Client: A lysine projects from a helix in the middle of this site on a bacterial protein containing the nickel-binding C-terminal domain of transcription factor NikR.

The target is: MEERAVGVIAIIIRDRSETANLVNETLAPFADMIIGRMGLPYHERNLNLITLMVDATTDRIGALTGKIGMIEGVTVKSTLAKL

The starting antibody Fv is: VH: EVQLVESGGGLVQPGGSLRLSCAASGFTLSEHIMNWVRQAPGKGLEWVGEIIPSEDKDTTHYAESVKGRFTISRDDSKNSLYLQMNSLKTEDTAVYYCARTRIGYSDYYFYFLGLDPWGQGTTVTVSS VL: DIVMTQTPLSLSVTPGQPASISCKSSQSELNENASRYLNWVLQKPGQSPQRLIYEASKRFSGVPDRFSGSGSGTDFTLKISRVEAEDVGVYYCMQFGLFLTFGQGTKLEIK

The predicted pose of the binder on its target:
């Protein structure tokens, strides 16, 4: 029914510990769609960088992206491969 | 046709409990974030909570006004959503709607397409 | 948590005249994503809410072009260029995020 996609989500977090914690808490409900993750605390620029590889319906990927992207101090972009 | 139908509303005394049901047809409920939204008489819309489906354990979030008293659940075999309301207060008097979150995707970004469909609502009255 | 504040809360308009409704987010910083997750809905008397605007400015199918939305970041506006009798109801802005947040609603009446 819903269209599925595989994609990459780039998350850039301006360096505030409560923001990074909130991002991780927001990701937890979507753990089953995350097929890969790389994180890098980049203290030189006061940023936290997260890359997610996902496989889910576009509704679920978009819900995750929207919830994360509405957190203050967070930039989120994504790209999807159509299946 | 995509449809949601709420049921289970009624009159209940303060401190009581009530369970609302929301039957979905035309789509698979477990593939979507689902919401409960309420509207007290003469008042605006208030988000009550959501359920985020998962293969392991669903995640739920609630408005502060109902947290600890209300529980959202689903039953895939009946394609149905539930709202268990405990320790009811007169302030919980409202029409309760279930509604499906919609998300669109275009040109490398997602966007919120609102709630669609909404159910017709079921009325809960909490009164002595 | 995001709070969405609408002004005015009530609006009485002569038919054919314009109407304007403001929705302001409690977020302190501009969020480049906010407009993508900002909707306007109309609840006509006795009905469930219906969708009007998505992405802050785009009309849903079937919505007359007299409705327009604008804004970004923390400030959003819905305009009706010429109010008609069928436009009566309560208008809400709605922000998707960690949670779903409605504005308080703006009741539009014909005078």
């Amino acid at each position: 029914m819903e269209e599925r996609a595989v994609g990459v989500i780039a998350i850039i977090i301006r360096d505030r510990s409560e923001t990074a914690n909130l991002v991780n808490e927001t990701l937890a409900p979507f753990a089953d769609m995350i097929i890969g993750r790389m994180g890098l605390p980049y203290h030189e620029r006061n940023l936290n960088l997260i890359t997610l590889m996902v496989d889910a319906t576009t509704d679920r990927i978009g819900a995750l992206t929207g919830k994360i992207g509405m957190i203050e101090g967070v930039t989120v972009k994504s790209t999807l491969a159509k299946l | 046709e995509v449809q949601l139908v709420e049921s289970g509303g009624g009159l209940v005394q303060p401190g009581g409990s009530l369970r609302l049901s929301c039957a979905a047809s035309g789509f698979t409920l477990s593939e979507h974030i689902m919401n409960w939204v309420r509207q007290a008489p003469g008042k605006g819309l208030e988000w009550v909570g959501e359920i985020i489906p998962s293969e392991d354990k669903d995640t739920t979030h609630y408005a502060e006004s109902v947290k600890g008293r209300f529980t959202i659940s689903r039953d895939d075999s009946k394609n149905s959503l539930y709202l268990q309301m405990n320790s009811l207060k007169t302030e919980d008097t409202a029409v309760y709607y279930c509604a499906r979150t919609r998300i669109g995707y275009s040109d490398y970004y997602f966007y919120f397409l609102g709630l669609d469909p909404w159910g017709q609502g079921t009325t809960v009255t909490v009164s002595s | 948590d995001i709070v969405m504040t609408q002004t005015p809360l009530s609006l009485s308009v002569t038919p054919g005249q314009p109407a304007s409704i403001s929705c302001k987010s409690s977020q302190s910083e501009l969020n480049e994503n906010a407009s993508r997750y900002l909707n306007w809905v109309l609840q006509k008397p006795g009905q469930s809410p219906q969708r009007l605007i998505y992405e802050a400015s785009k009309r849903f199918s079937g919505v007359p072009d007299r409705f327009s939305g604008s804004g970004s970041g923390t400030d959003f506006t819905l305009k009706i260029s010429r109010v008609e009798a069928e436009d009566v109801g309560v208008y809400y802005c709605m922000q998707f995020g960690l949670f779903l947040t409605f504005g308080q609603g703006t009741k539009l009446e014909i005078k």

Consultant: Each mutation's effect is inferred from predicted structures, so both structures and outcomes are computed, not measured. Numbering runs sequentially along each chain. Antibody residues are marked heavy-chain or light-chain; unmarked residues are the target's.

Client: Take heavy-chain p.Gly26Pro with light-chain p.Glu29Asp, p.Tyr37Asp and p.Phe96Ile. The glycine has no steady contact, the glutamate pairs with Arg16, the tyrosine touches Gly66, and the phenylalanine covers Ala63, Gly66 and Lys67.

Consultant: This mutant ranks far lower than the start. It has no reliable pose, so contacts cannot explain why.

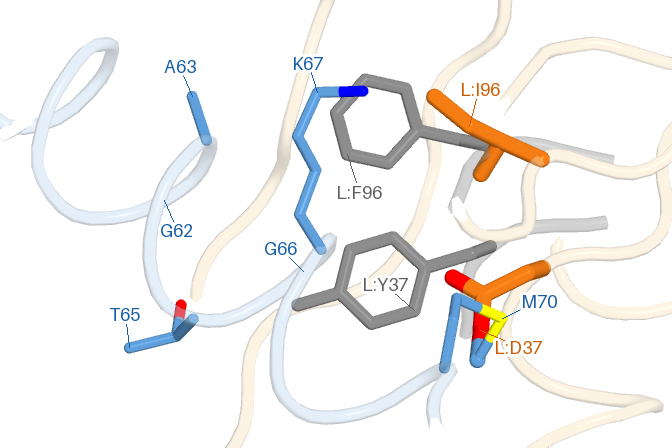
Light-chain p.Phe96Ile and p.Tyr37Asp near Gly66 and Lys67, with old side chains gray, new ones orange and target residues blue. Each close-up shows one of several predicted models, with close polar atoms joined by dashes; the text goes by what most predictions agree on, which may be fewer bonds.

Client: What about light-chain p.Phe96Arg with heavy-chain p.Phe110Tyr? Heavy-chain Phe110 lies against Thr58, Ile61, Gly62, Thr65 and Leu80.

Consultant: Predicted affinity is far lower. The tyrosine keeps only Gly62, and the arginine brings positive charge near Lys67. Lost packing and repulsion may both contribute.

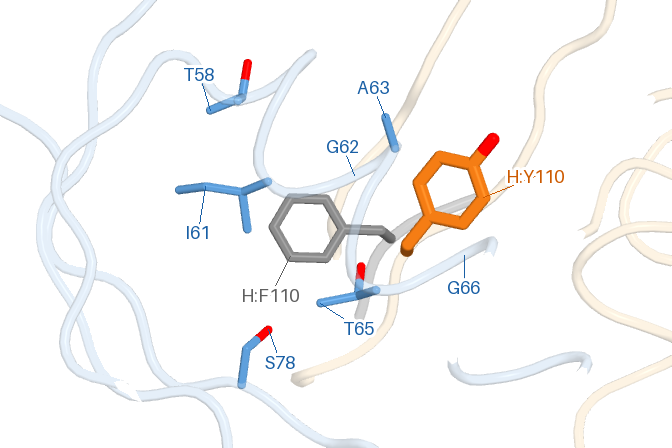
Heavy-chain p.Phe110Tyr near Thr58, Gly62 and Thr65.

Client: And light-chain p.Ser28Gly with p.Phe96Glu? The serine hydrogen-bonds to Glu72.

Consultant: That pair is expected to hurt badly. The glycine makes no steady contact and the glutamate merely grazes Met70. Even near Lys67, an acid seems a poor substitute for the ring.

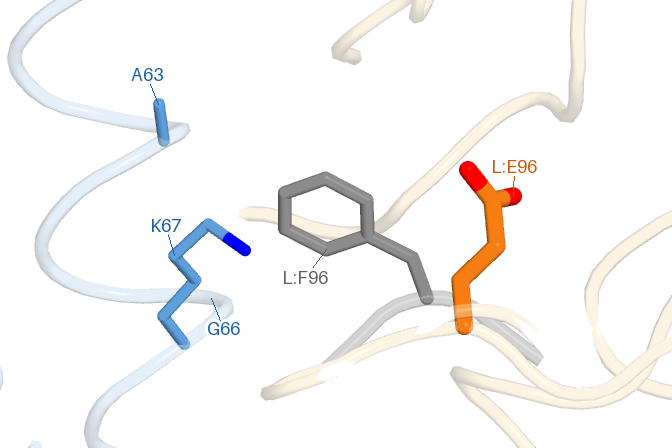
Light-chain p.Phe96Glu near Ala63, Gly66 and Lys67.

Client: Consider heavy-chain p.Arg102Glu and p.Tyr105Phe with light-chain p.Ser28Lys and p.Phe96Asn. The arginine forms a salt bridge with Asp59, and the tyrosine touches Leu80.

Consultant: It ranks lower. The new phenylalanine meets Ser78 and Leu80, but the bridge disappears, the lysine holds Glu72 only through its backbone, and the asparagine just brushes Met70. Any of these losses could matter.

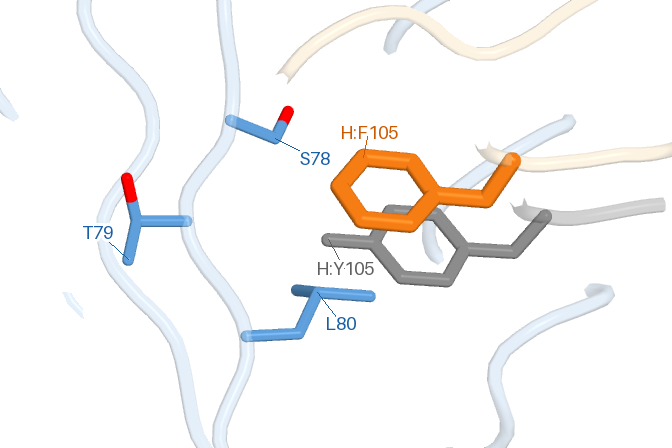
Heavy-chain p.Tyr105Phe near Ser78 and Leu80.

Client: How does heavy-chain p.His32Asn fare alone? The histidine hydrogen-bonds to Glu2 and Asp59.

Consultant: It ranks higher and becomes the best design so far. The asparagine hardly reaches Glu2, so the contacts leave the gain unexplained.

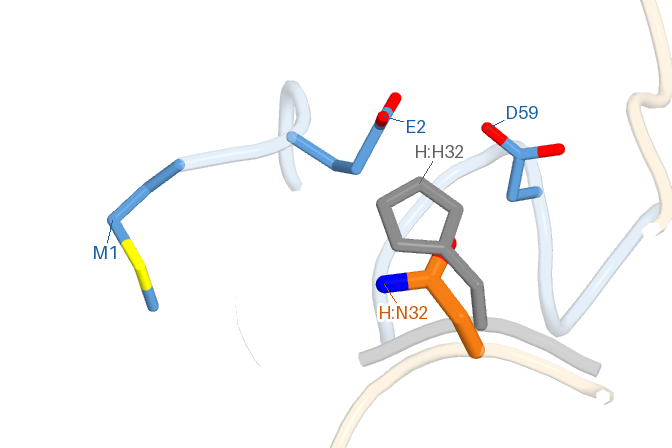
Heavy-chain p.His32Asn near Glu2 and Asp59.

Client: On that background, what of heavy-chain p.Glu50Trp? The glutamate forms a salt bridge with Lys67.

Consultant: This is predicted to be very harmful. Tryptophan rests against Lys67 but cannot balance its charge, which suggests that the lysine needs an acidic partner.

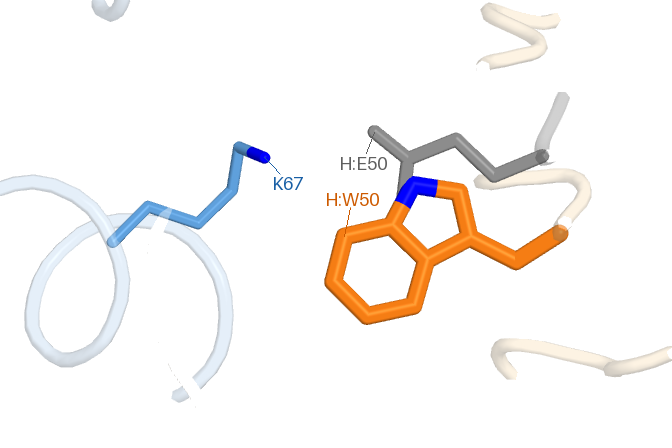
Heavy-chain p.Glu50Trp beside Lys67.

Client: Next come heavy-chain p.Ile33Ser, p.Ile52Phe and p.Arg100His with light-chain p.Asn31Glu. Both isoleucines touch Phe30, the latter also Pro29. The arginine grazes Glu2, and the asparagine bonds to Met70's backbone.

Consultant: The mutant ranks far lower. Its placement is too uncertain to blame any one mutation.

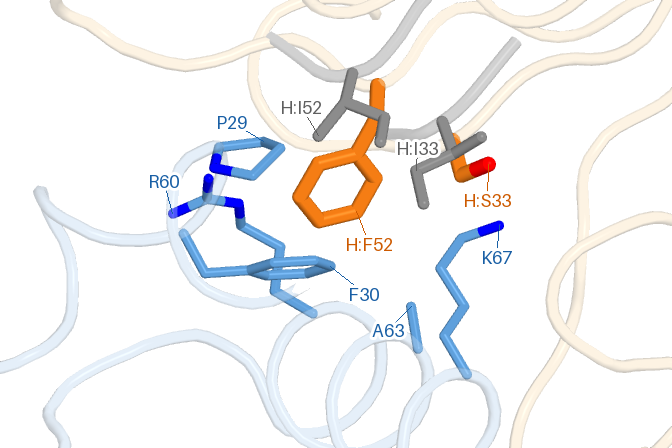
Heavy-chain p.Ile52Phe and p.Ile33Ser near Pro29 and Phe30.

Client: And heavy-chain p.Ile33Arg with p.Tyr105Met? The isoleucine meets Phe30, and the tyrosine Leu80 and Lys82.

Consultant: Predicted affinity is much lower, with no dependable pose. A charge may be unwelcome beside Phe30, but that is conjecture.

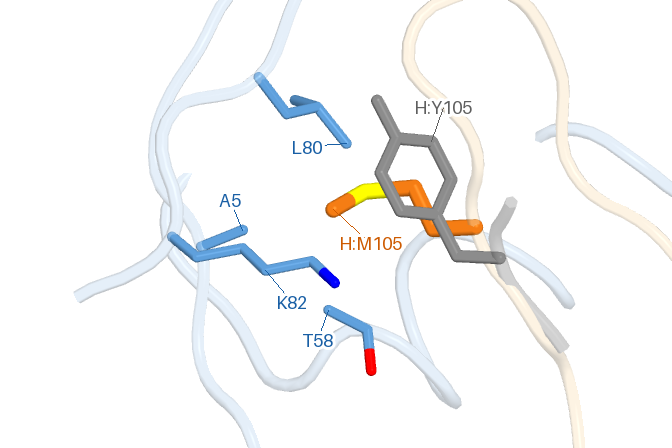
Heavy-chain p.Tyr105Met near Leu80 and Lys82.

Client: What about light-chain p.Gln27Phe and p.Leu98Ile? The glutamine bonds to Met70's backbone, while the leucine nestles among Leu22, Thr26 and Ile71.

Consultant: Together they are expected to hurt. Phenylalanine trades the hydrogen bond for contact with Met70 and Glu72. Isoleucine, branching nearer the backbone, loses Thr26. Either change could be responsible.

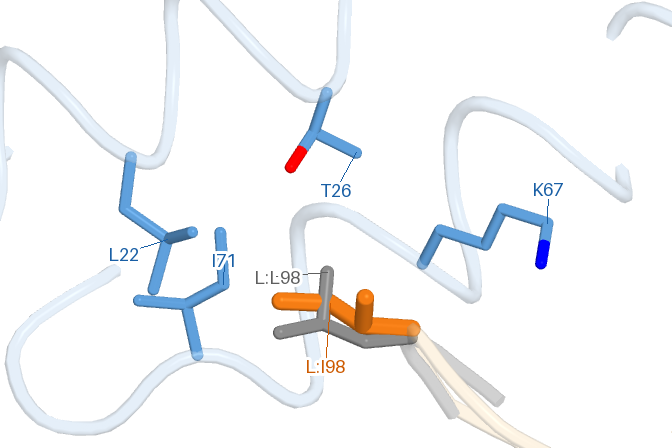
Light-chain p.Leu98Ile near Leu22, Thr26 and Ile71.

Client: Take heavy-chain p.Asn32Tyr and p.Ile52Leu. The asparagine skims Glu2, and the isoleucine touches Pro29 and Phe30.

Consultant: Predicted affinity is higher, and both carry forward. Tyrosine hydrogen-bonds to Glu2 and leans on Asp59, while leucine keeps the old partners and adds Lys67. Heavy-chain Glu31 also gains Thr57 and Arg60, so broader contact probably helps.

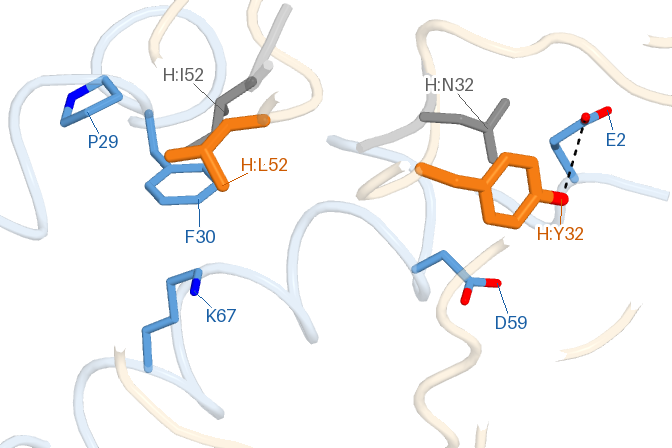
Heavy-chain p.Ile52Leu and p.Asn32Tyr near Glu2, Phe30, Asp59 and Lys67.

Client: Then heavy-chain p.Thr28His, p.Glu55Asp, p.Thr101Ala and p.Ile103Phe? In order, the old residues make a backbone bond to Glu2, sit near Asp32, graze Asp59, and touch Gly62 while bonding to Asp59.

Consultant: The set is predicted to be helpful, giving the new best design so far. Phenylalanine keeps the backbone bond to Asp59 and covers both Gly62 and Ala63. Histidine only skims Glu2, aspartate stays near Asp32, and alanine still grazes Asp59. A flat ring plausibly suits those small helix residues, though no mutant isolates it.

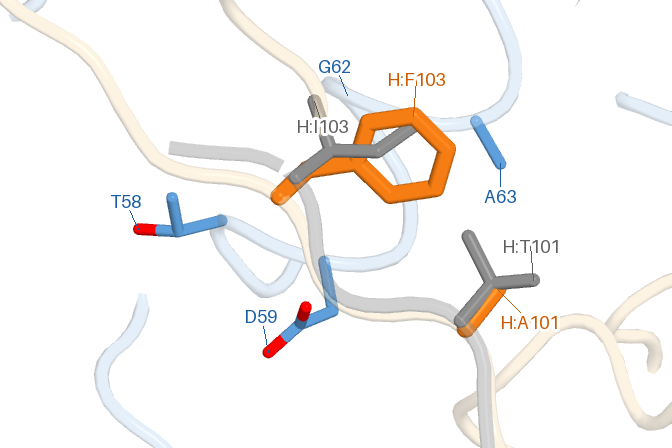
Heavy-chain p.Ile103Phe and p.Thr101Ala near Asp59, Gly62 and Ala63.

Client: How about heavy-chain p.His28Thr, p.Ile33Leu, p.Asp55Lys and p.Tyr108Gly? The histidine skims Glu2, the isoleucine now touches Ala63, the aspartate neighbors Asp32, and the tyrosine pairs backbones with Ser78.

Consultant: It ranks about the same and is not kept. Threonine regains the Glu2 bond, leucine keeps Ala63, and glycine preserves the backbone pairing. Lysine reaches Asp32 but approaches Arg4 and Arg60, so attraction and repulsion may cancel.

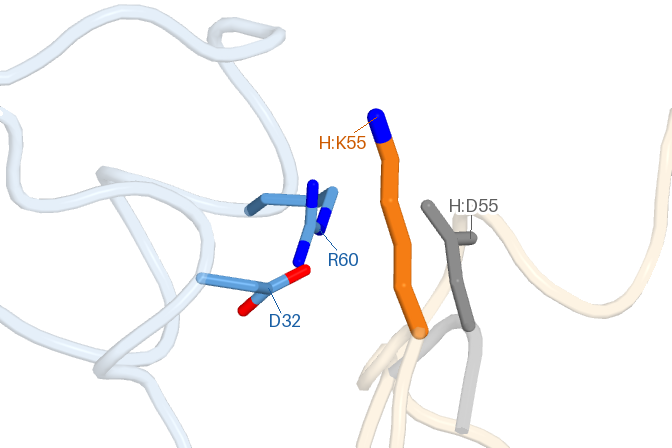
Heavy-chain p.Asp55Lys near Asp32 and Arg60.

Client: And heavy-chain p.Ile33Leu, beside Ala63, with light-chain p.Glu29Arg? That glutamate now lacks a steady partner.

Consultant: The pair is predicted to be harmless, but is not carried forward. Leucine still meets Ala63 and arginine finds no lasting contact, which probably explains the tolerance.

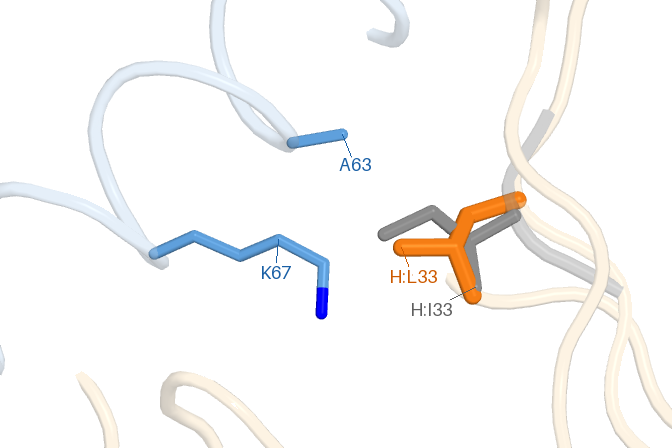
Heavy-chain p.Ile33Leu near Ala63 and Lys67.

Client: What does light-chain p.Asn31Phe do? The asparagine bonds to Met70's backbone.

Consultant: Predicted affinity is essentially unchanged, so the asparagine stays. The ring lies across Met70, Ile71 and Glu72, perhaps compensating for the lost bond.

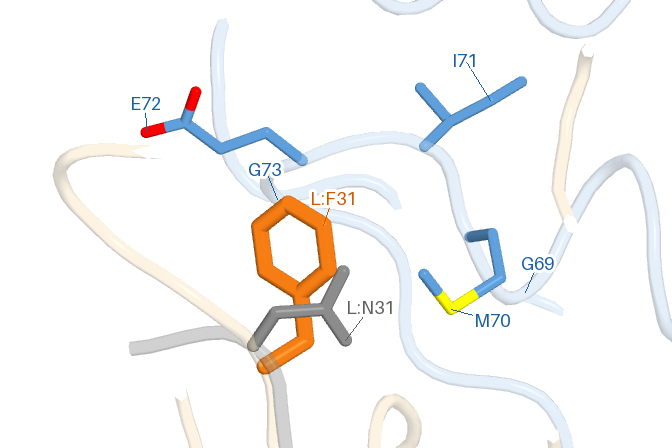
Light-chain p.Asn31Phe near Met70, Ile71 and Glu72.

Client: Consider heavy-chain p.Ile33Glu, p.Glu50Arg, p.Phe103Asn and p.Tyr108Arg. The isoleucine touches Ala63, the glutamate pairs with Lys67, the phenylalanine covers Gly62 and Ala63, and the tyrosine bonds to Ser78.

Consultant: This mutant ranks far lower. The new glutamate pairs with Lys67, but heavy-chain Arg50 probably repels that lysine. The asparagine bonds to Asp59 yet loses Ala63, and the backbone pairing with Ser78 disappears, so the blame may be shared.

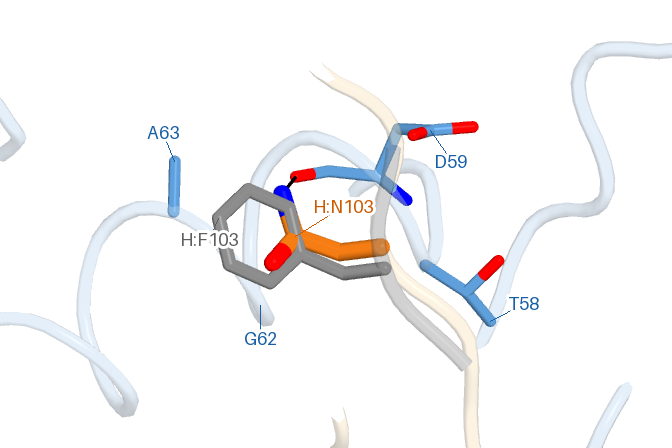
Heavy-chain p.Phe103Asn near Asp59, Gly62 and Ala63.

Client: What of heavy-chain p.Tyr32His, p.Ile33Leu, p.Asp55Glu and p.Tyr108Gly? The old residues sit by Asp59, Ala63, Asp32 and Ser78, respectively.

Consultant: They are expected neither to help nor to hurt, and are set aside. Histidine bonds to Asp59, the glutamate's backbone bonds to Asp32, and the Ala63 and Ser78 contacts persist. Histidine's return without a net cost suggests that its effect depends on its surroundings.

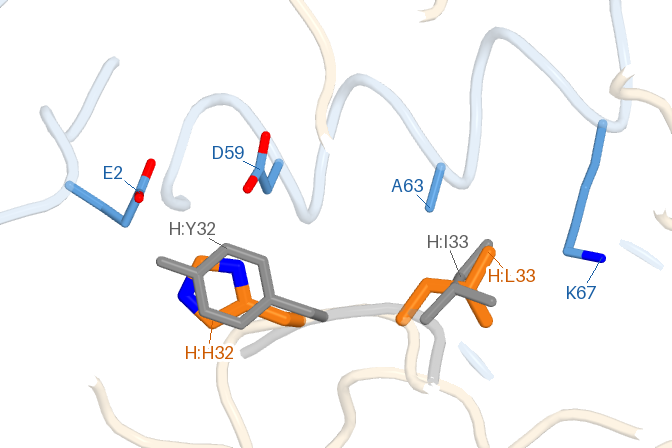
Heavy-chain p.Tyr32His and p.Ile33Leu near Glu2, Asp59 and Ala63.

Client: And heavy-chain p.Glu31Ser and p.Tyr105Leu with light-chain p.Asn31Leu and p.Phe96Thr? The glutamate bonds to Arg60 and Thr57, the tyrosine to Ser78, and the asparagine to Met70. The phenylalanine covers Gly66 and Lys67.

Consultant: Predicted affinity is far lower. Serine bonds to Glu2 instead, the heavy-chain leucine touches Leu80 and Lys82, and the light-chain leucine meets Met70, which threonine scarcely reaches. Losing the Arg60 salt bridge and the ring over Gly66 may both count.

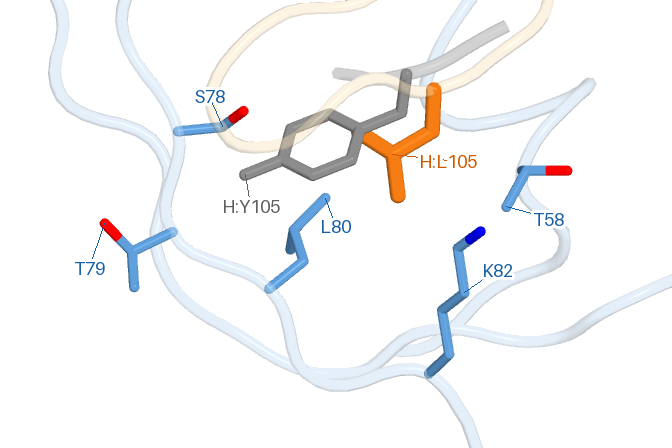
Heavy-chain p.Tyr105Leu near Ser78, Leu80 and Lys82.

Client: Which design is best overall?

Consultant: The one carrying heavy-chain p.Thr28His, p.His32Tyr, p.Ile52Leu, p.Glu55Asp, p.Thr101Ala and p.Ile103Phe, with the light chain unchanged. It ranks far higher than the start, and its interface is confidently predicted.

Its sequence is: VH: EVQLVESGGGLVQPGGSLRLSCAASGFHLSEYIMNWVRQAPGKGLEWVGEILPSDDKDTTHYAESVKGRFTISRDDSKNSLYLQMNSLKTEDTAVYYCARARFGYSDYYFYFLGLDPWGQGTTVTVSS VL: DIVMTQTPLSLSVTPGQPASISCKSSQSELNENASRYLNWVLQKPGQSPQRLIYEASKRFSGVPDRFSGSGSGTDFTLKISRVEAEDVGVYYCMQFGLFLTFGQGTKLEIK

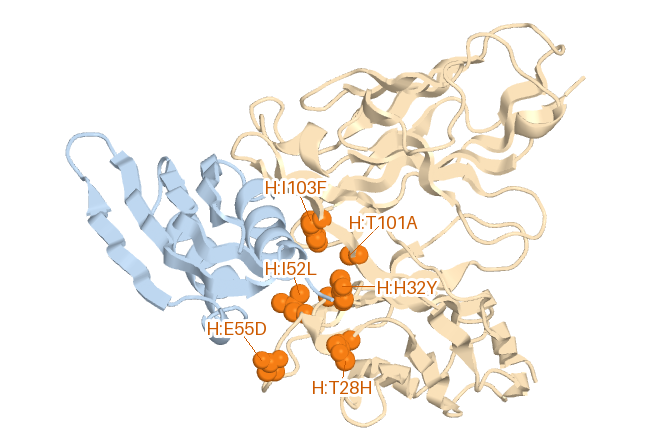
The final complex, with the target pale blue, the binder pale orange and side chains that differ from the start as orange spheres.

Client: So what does this target want from a binder?

Consultant: The predictions most clearly favor an acid facing Lys67, supplied by heavy-chain Glu50. They also favor aromatic rings over the helix face around Gly62 and Gly66: heavy-chain Phe103 and Phe110, and light-chain Tyr37 and Phe96. Every mutant replacing light-chain Phe96 ranks lower, though all the evidence on these rings comes from combined mutations.

Around that core, the favored design pairs heavy-chain Glu31 with Arg60 and heavy-chain Arg102 with Asp59, and has aliphatic side chains at heavy-chain positions 33 and 52 and light-chain position 98. Heavy-chain position 55 tolerates either charge, and heavy-chain position 108 can keep its backbone bond even as glycine. The predictions argue against placing positive charge beside Lys67, removing that lysine's acidic partner, or swapping the central rings for small or polar side chains.